Designing a nanobody against a Lentzea transcriptional activator domain-containing protein

Target sequence, possibly a single domain of the protein: MCEAEITEVRARYVHNLLALGELRLVTADPVQAWRLADRALRLEPFEPRGHRLALAAALRARNPQRTAETRARVLDSLRQLGVRPDPATEILLRQSVSS

Starting nanobody, numbered sequentially along its chain: QVQLQESGGGLVQAGGSLRLSCAASGNTLSLGTMGWYRQAPGKERELVASISSGGSTNYADSVKGRFTISRDNAKNTVYLQMNSLKPEDTAVYYCAAASVPLAGSLARDLIAYMYWGQGTQVTVSS

Predicted structure:
């Protein structure tokens, strides 16, 4: 399998993980949704869809420790890229701030 | 990545009407839920209206009977017809979308919406 084919297979797998995770989020399984996002981010750490799913899943699970850990992971990734979050990511980051 | 683009905002007199549009573009064939949120200065972002791909709608109590949401699934576009506008409707209106259908309280939970637009200002003068 050539490098281009490996890259395409990984991208498709990440897409499928995130699609399934988004479904798990809305069918009341936020823990599994987070795990799917985590798996996707281990393969593609800078994927914004993965960041958003991980944040939303942690928030929906009402797990403060996981929420804080996920927030830090996302902010570190944005810092490494030198970019600002997109509007959807910014909303979730704002929601992830503990009082 | 899905991108949402709002249009149709502006300045209008109380009692008037506006129609907002939101077009989705990108690598998705359909979105299970689209809707509108609004945020007035100093207030939390709140659901205005949502519509699923199957046509199920949700409205905030404050807009029922005055606002109508509709969608064109073939174009991945949602519309908000706003009639009998009041000064308290003044806000930035944001288009939001989820890839799956949302129902009940989940449709009102902003963390269920993975895609958001930049917003369009609606100002209703007295």
């Amino acid at each position: 399998m050539c490098e281009a084919e490996i890259t395409e297979v990984r991208a498709r797998y990440v897409h499928n993980l995130l699609a399934l995770g988004e479904l798990r989020l809305v069918t009341a399984d936020p823990v599994q949704a987070w795990r799917l996002a985590d798996r996707a981010l281990r393969l593609e750490p800078f994927e914004p869809r993965g960041h958003r799913l991980a944040l939303a899943a942690a928030l929906r699970a009402r797990n403060p420790q996981r929420t804080a850990e996920t927030r830090a992971r996302v902010l570190d990734s944005l810092r490494q890229l030198g970019v600002r979050p997109d509007p959807a990511t910014e909303i979730l980051l704002r929601q992830s701030v503990s009082s | 990545q899905v991108q949402l683009q709002e249009s149709g905002g502006g300045l209008v007199q109380a009692g008037g009407s506006l129609r907002l549009s939101c077009a989705a573009s990108g690598n998705t064939l359909s979105l299970g839920t689209m809707g509108w949120y609004r945020q007035a200065p100093g207030k939390e972002r709140e659901l205005v209206a949502s519509i699923s791909s199957g046509g199920s709608t949700n409205y905030a109590d404050s807009v029922k009977g005055r606002f109508t949401i509709s969608r064109d699934n073939a174009k991945n576009t949602v519309y908000l017809q706003m009639n009998s506008l009041k000064p308290e409707d003044t806000a930035v209106y944001y288009c939001a979308a989820a890839s799956v259908p949302l129902a009940g309280s989940l449709a009102r939970d902003l963390i269920a919406y993975m895609y958001w637009g930049q917003g369009t200002q609606v100002t209703v003068s007295s």

Every structure and every verdict on binding here comes from computation rather than measurement.

1. Met114 sits in the binder's CDR3 loop, its contacts unknown because the starting design has no reliable pose. Is the Met114→Val variant a stronger binder? No, it is predicted to be weaker. It also lacks a dependable pose, so contacts cannot explain the loss, and the starting design remains the baseline.

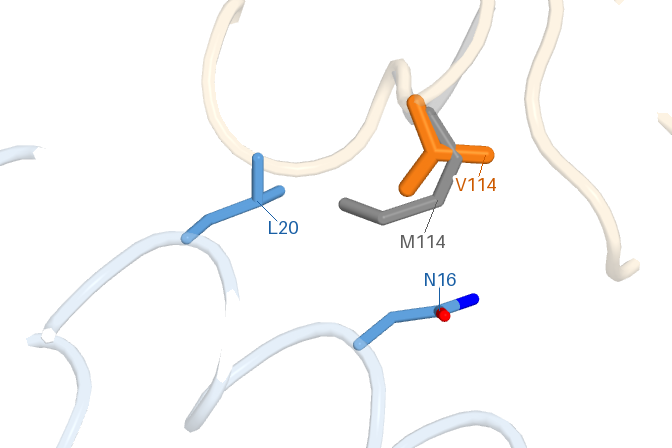
Met114→Val near target Asn16 and Leu20, with the old binder overlaid on the new pose, the old side chain gray, the new one orange and target residues blue. The close-ups each come from a single predicted structure, whose polar contacts are dashed; the text counts only contacts that most of the models share.

2. This step changes three CDR3 residues with no known partners. Is Ser105→Leu/Ile111→Leu/Met114→Gln a stronger binder than the baseline? No, it is modelled as weaker. Its placement stays uncertain, and no single swap can be blamed.

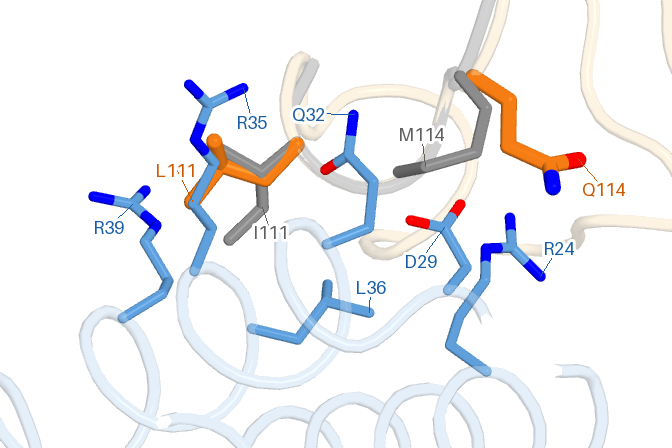
Ile111→Leu/Met114→Gln near target Arg24, Asp29, Gln32, Arg35, Leu36 and Arg39, with the old binder overlaid on the new pose.

3. What does Met114→Leu, at the same unplaced methionine, do to binding strength? Predicted strength increases greatly, and this variant becomes the baseline. Leu114 packs against target Glu22 and Leu53, while its backbone hydrogen-bonds to target Arg52. Leucine's shape probably seats the loop here in a way that flexible methionine and shorter valine do not.

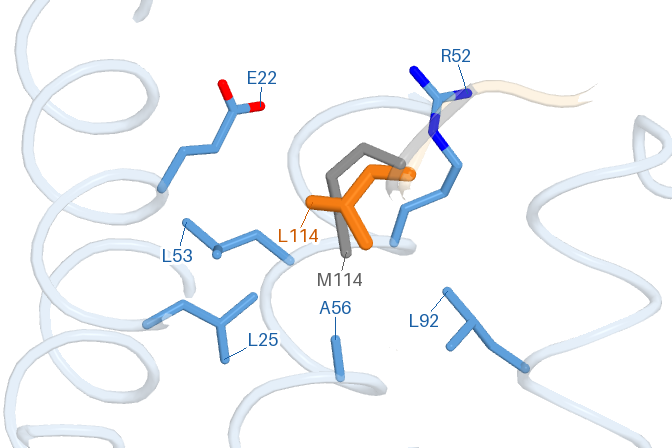
Met114→Leu among target Glu22, Leu25, Arg52 and Leu53.

4. Ala107 in CDR3 makes no lasting contact with the target. Does Ala107→Val strengthen or weaken the complex? It strengthens the modelled complex and is carried forward. Valine finds no steady partner either, so the contacts leave this gain unexplained.

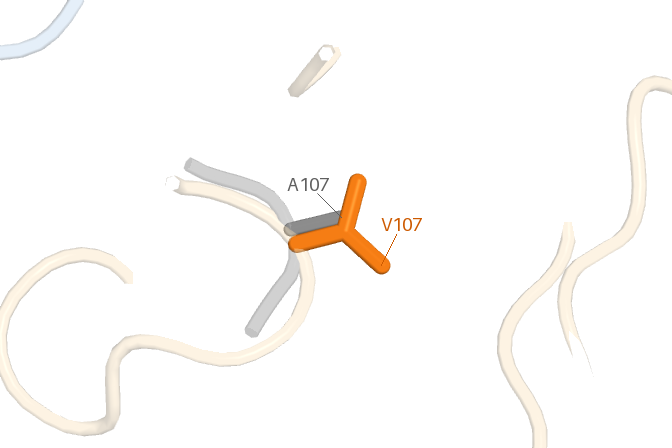
Ala107→Val, with no target residue near enough to draw.

5. In CDR3, Ser99 hydrogen-bonds to target Glu22, Tyr115 bonds to Glu22 and Arg49, and Leu114 rests against Glu22, Leu25 and Leu53. Would Ser99→His/Leu114→Glu/Tyr115→Trp outcompete the baseline for the target? No, it is expected to lose badly, and no credible pose emerges. Disturbing three neighbours of target Glu22 at once is a plausible cause, though this step cannot separate their effects.

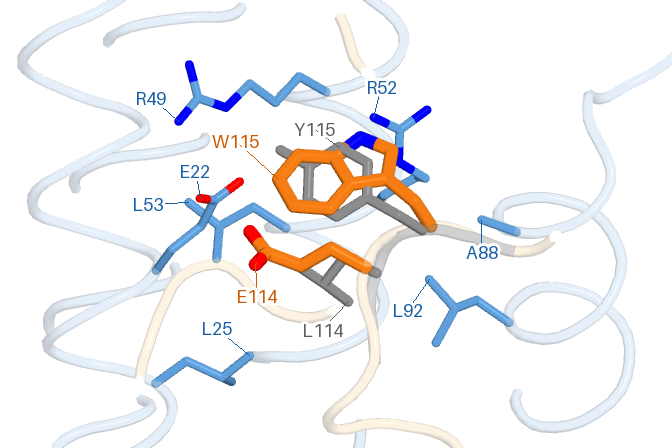
Leu114→Glu/Tyr115→Trp overlaid on the baseline pose, near target Glu22, Leu25, Arg49 and Leu53.

6. Ile111 in CDR3 lies against target Leu59, Arg60, Leu92 and Gln95. Would Ile111→Glu bind more weakly than the baseline, or more strongly? Far more weakly, the prediction says, with no trustworthy pose. Despite the nearby arginine, this leucine-lined patch probably makes burying a charge costly.

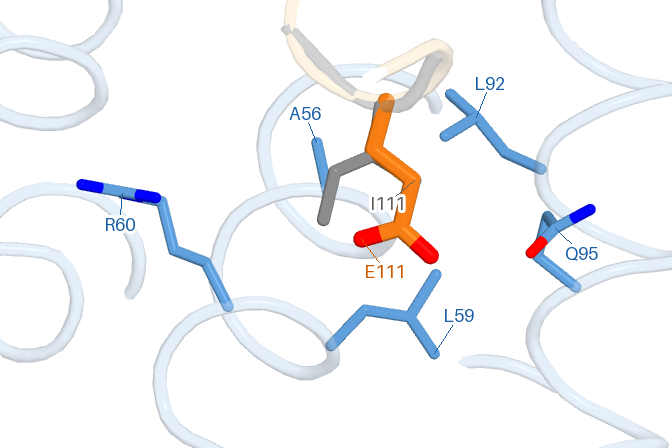
Ile111→Glu overlaid on the baseline pose, near target Leu59, Arg60, Leu92 and Gln95.

7. Leu110 in CDR3 only grazes target Gln95. Is the Leu110→Ser variant a stronger binder? No, it is computed to be much weaker. Serine hydrogen-bonds to Gln95, but binder Ile111 trades target Leu92 and Gln95 for Ala56, and binder Trp116 loses target Pro87. The new bond apparently cannot repay the disturbed packing around it.

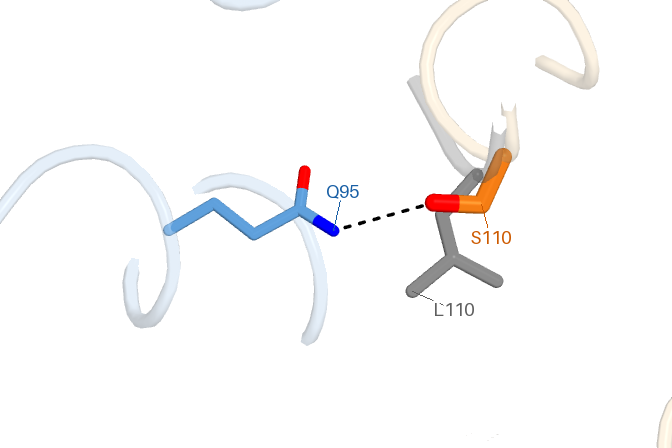
Leu110→Ser beside target Gln95.

8. Leu106 in CDR3 leans on target Val26 and Arg60. Is Leu106→Pro a stronger binder than the baseline? No, it is predicted to be far weaker, and the binder can no longer be placed reliably. Proline restricts the backbone and lacks an amide hydrogen, so it may distort the loop as well as remove leucine's packing.

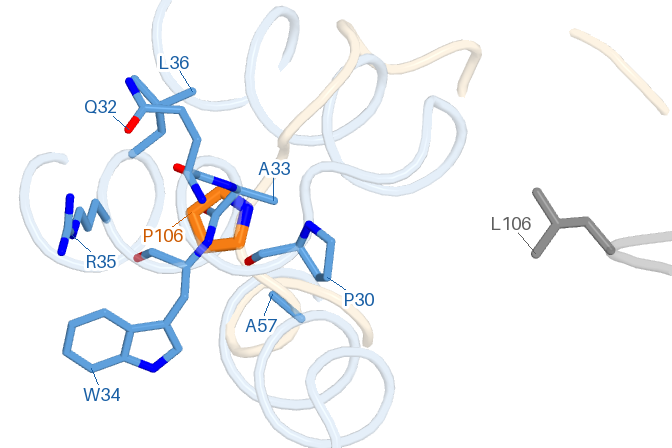
Leu106→Pro overlaid on the baseline pose, near target Pro30, Ala33, Trp34 and Ala57.

9. Binder Leu114 packs against target Glu22, Leu25 and Leu53, with its backbone bonded to Arg52. How does Leu114→Glu alone affect binding strength? Predicted strength falls sharply, leaving no convincing pose. A carboxylate probably suits neither the leucines nor acidic Glu22. This swap could account for the loss in step 5, although that does not clear its companions.

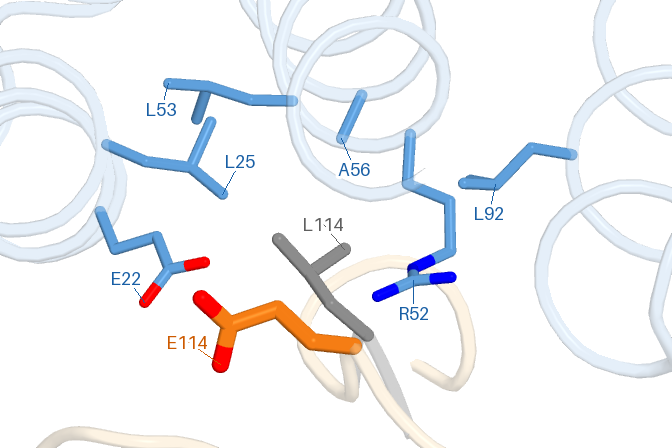
Leu114→Glu overlaid on the baseline pose, near target Glu22, Leu25, Arg52 and Leu53.

10. Does Ile111→Phe, at the binder's contact with target Leu59, Arg60, Leu92 and Gln95, strengthen or weaken the complex? It greatly weakens it in the model. The ring keeps those partners except Leu92, but binder Val100, Tyr115 and Trp116 lose target Leu23, Arg49 and Pro87, respectively. The extra bulk seems to shift the wider interface.

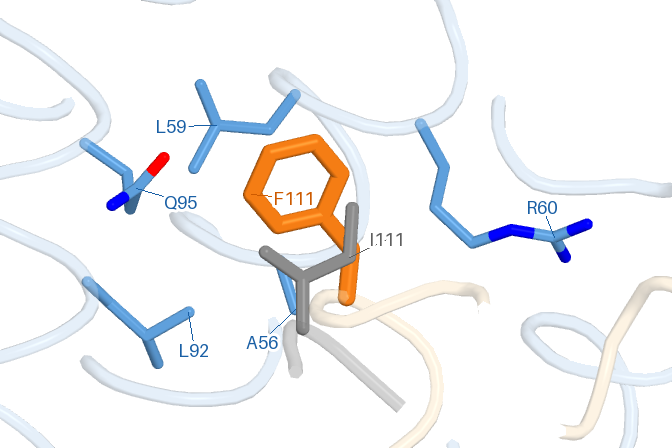
Ile111→Phe among target Ala56, Leu59, Arg60, Leu92 and Gln95.

11. Binder Ser99 and Tyr115 hydrogen-bond to target Glu22, the tyrosine also bonds to Arg49, and Leu102 in CDR3 touches target Val26. Would Ser99→Asn/Leu102→Phe/Tyr115→Phe outcompete the baseline? No, it is predicted to lose by a wide margin, with an uncertain pose. Removing both hydroxyl groups may undo those bonds, but none of these swaps is tested alone.

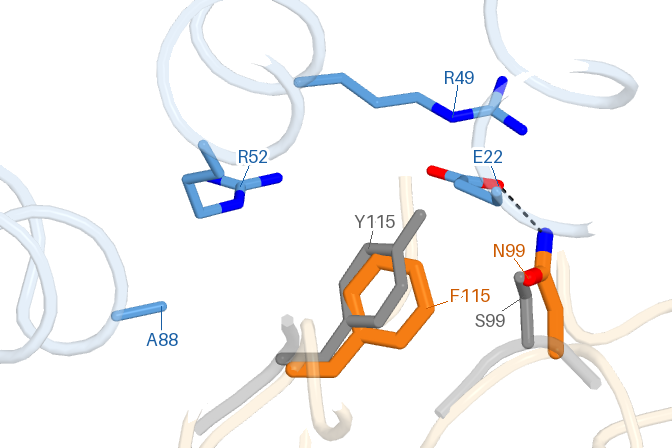
Ser99→Asn/Tyr115→Phe near target Glu22, Arg49, Arg52 and Ala88.

12. Pro101 in CDR3 just brushes target Val26. Would Pro101→Asn bind more weakly than the baseline, or more strongly? Much weaker binding is expected. Asparagine has no steady partner, and binder Val100 loses target Leu23, although binder Ser99 gains packing against Glu22. Proline's value here may lie in holding the loop's shape.

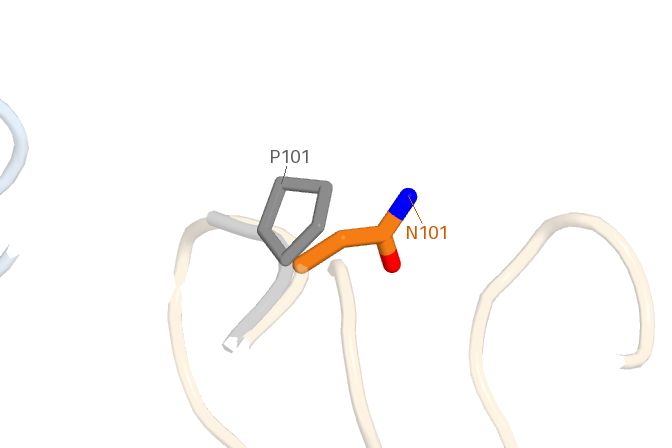
Pro101→Asn, with no target residue near enough to draw.

13. Binder Tyr115 hydrogen-bonds to target Glu22 and Arg49. Is the Tyr115→Gly variant a stronger binder? No, it is modelled as far weaker and finds no dependable pose. Glycine removes the whole side chain and loosens the backbone, and either effect could contribute.

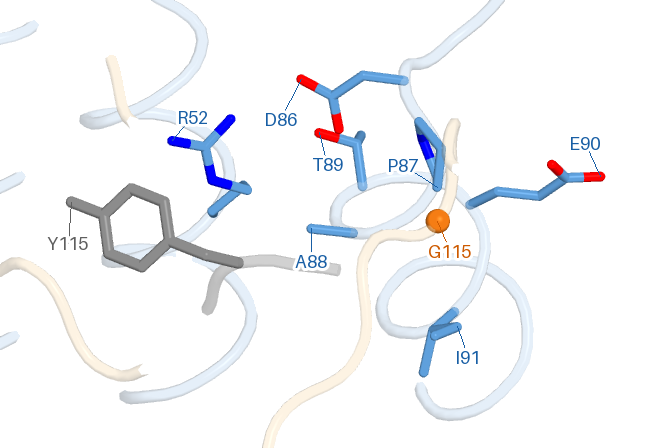
Tyr115→Gly overlaid on the baseline pose, near target Arg52, Pro87, Ala88 and Ile91.

14. Binder Leu114 nestles against target Glu22, Leu25 and Leu53. Is Leu114→Ile a stronger binder than the baseline? No, it is predicted to be much weaker, with no reliable placement. Isoleucine matches leucine in size but, like valine, branches next to the backbone, which suggests that this site selects for shape as well as hydrophobicity.

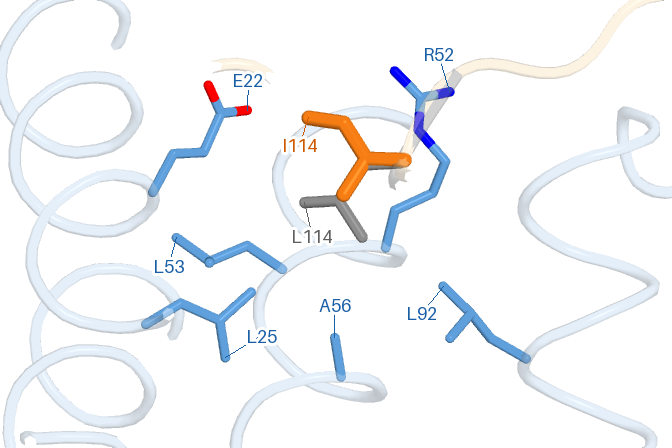
Leu114→Ile overlaid on the baseline pose, near target Glu22, Leu25, Arg52 and Leu53.

15. Binder Leu106 contacts target Val26 and Arg60. What is the impact of Leu106→Lys on binding strength? Computed strength decreases. Lysine still packs against Val26 and adds a hydrogen bond to its backbone, but it brings a positive charge close to Arg60. That repulsion probably outweighs the new bond.

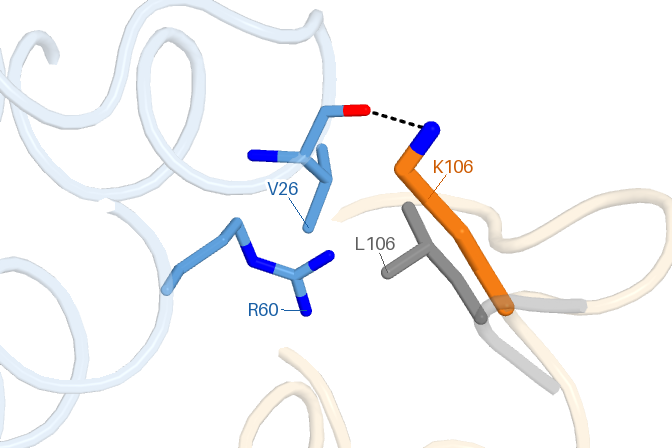
Leu106→Lys beside target Val26 and Arg60.

16. Thr28 and Leu29 in CDR1 have no steady target contacts, while binder Ile111 meets target Leu59, Arg60, Leu92 and Gln95. Does Thr28→Ser/Leu29→Phe/Ile111→Leu strengthen or weaken the complex? It is predicted to strengthen it, and all three swaps join the baseline. Ser28 skims target His15, Phe29 packs against Arg49, and Leu111 keeps only Leu59. Binder Arg45 also no longer sits close to target Arg94. The new aromatic contact or the eased repulsion may help, but no single swap can take the credit.

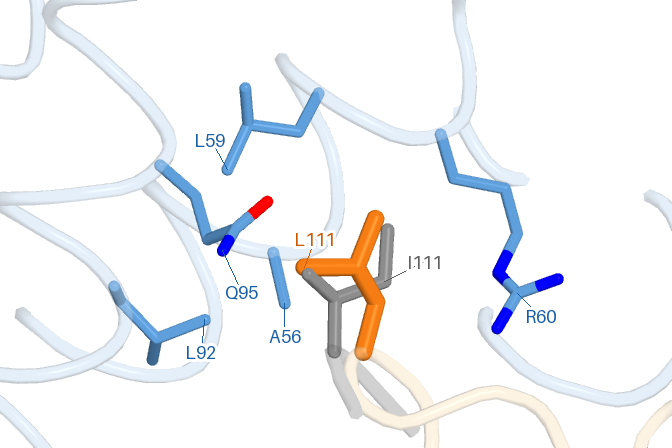
Ile111→Leu among target Ala56, Leu59, Arg60, Leu92 and Gln95.

17. Asp109 in CDR3 forms a salt bridge with target Arg60. Would Asp109→His outcompete the baseline? No, it is expected to fall far behind, and its pose becomes unreliable. Histidine cannot supply the negative charge, so the missing salt bridge is the likely cause.

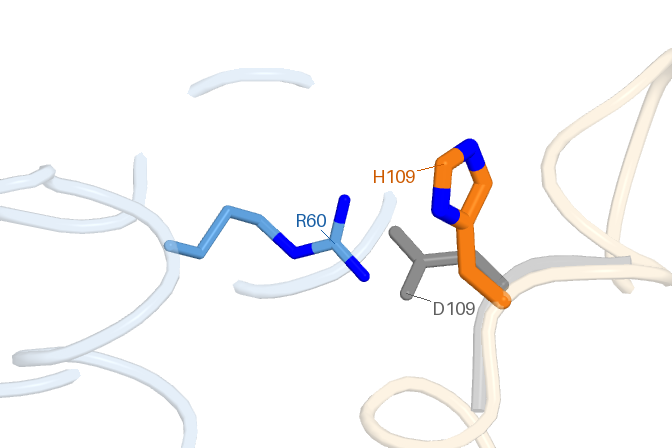
Asp109→His overlaid on the baseline pose, beside target Arg60.

The best design is the one from step 16. It carries Thr28→Ser/Leu29→Phe/Ala107→Val/Ile111→Leu/Met114→Leu, has a confidently modelled interface, and is predicted to bind far better than the starting nanobody.

Final sequence: QVQLQESGGGLVQAGGSLRLSCAASGNSFSLGTMGWYRQAPGKERELVASISSGGSTNYADSVKGRFTISRDNAKNTVYLQMNSLKPEDTAVYYCAAASVPLAGSLVRDLLAYLYWGQGTQVTVSS

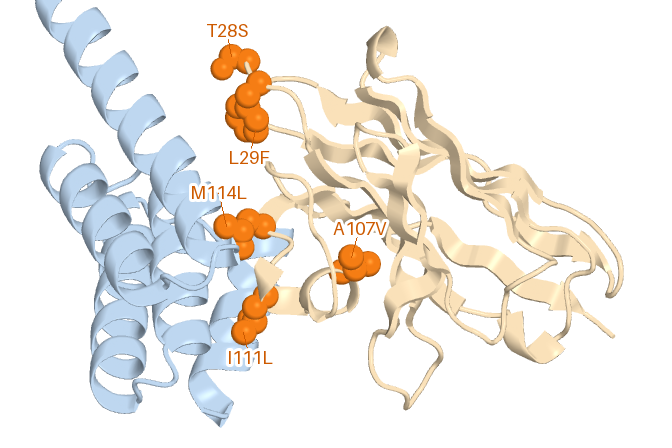
The final complex, with the target pale blue, the binder pale orange and side chains that differ from the start as orange spheres.

For this target, the predictions favor an interface carried mainly by CDR3. The clearest preference is for leucine at binder position 114, against target Glu22, Leu25 and Leu53. Binder Val100, Leu102 and Leu106 cover target Val26, Leu110 meets target Ile91, and leucine or isoleucine at 111 meets target Leu59. Outside this loop, binder Phe29 rests on target Arg49, and framework Trp116 lies across target Pro87, Ala88 and Ile91.

Around that packing, the predictions favor keeping the binder's polar partners: Asp109 for target Arg60, Tyr115 for target Glu22 and Arg49, and probably Ser99 for Glu22. They also favor binder Pro101 and Val107, despite little or no direct contact.

The binder changes to avoid are methionine, valine, isoleucine or glutamate at 114, glutamate or a bulky ring at 111, proline or a positive charge at 106, and serine at 110. In these models, an added hydrogen bond is a poor trade when it comes with disturbed packing or a like charge nearby.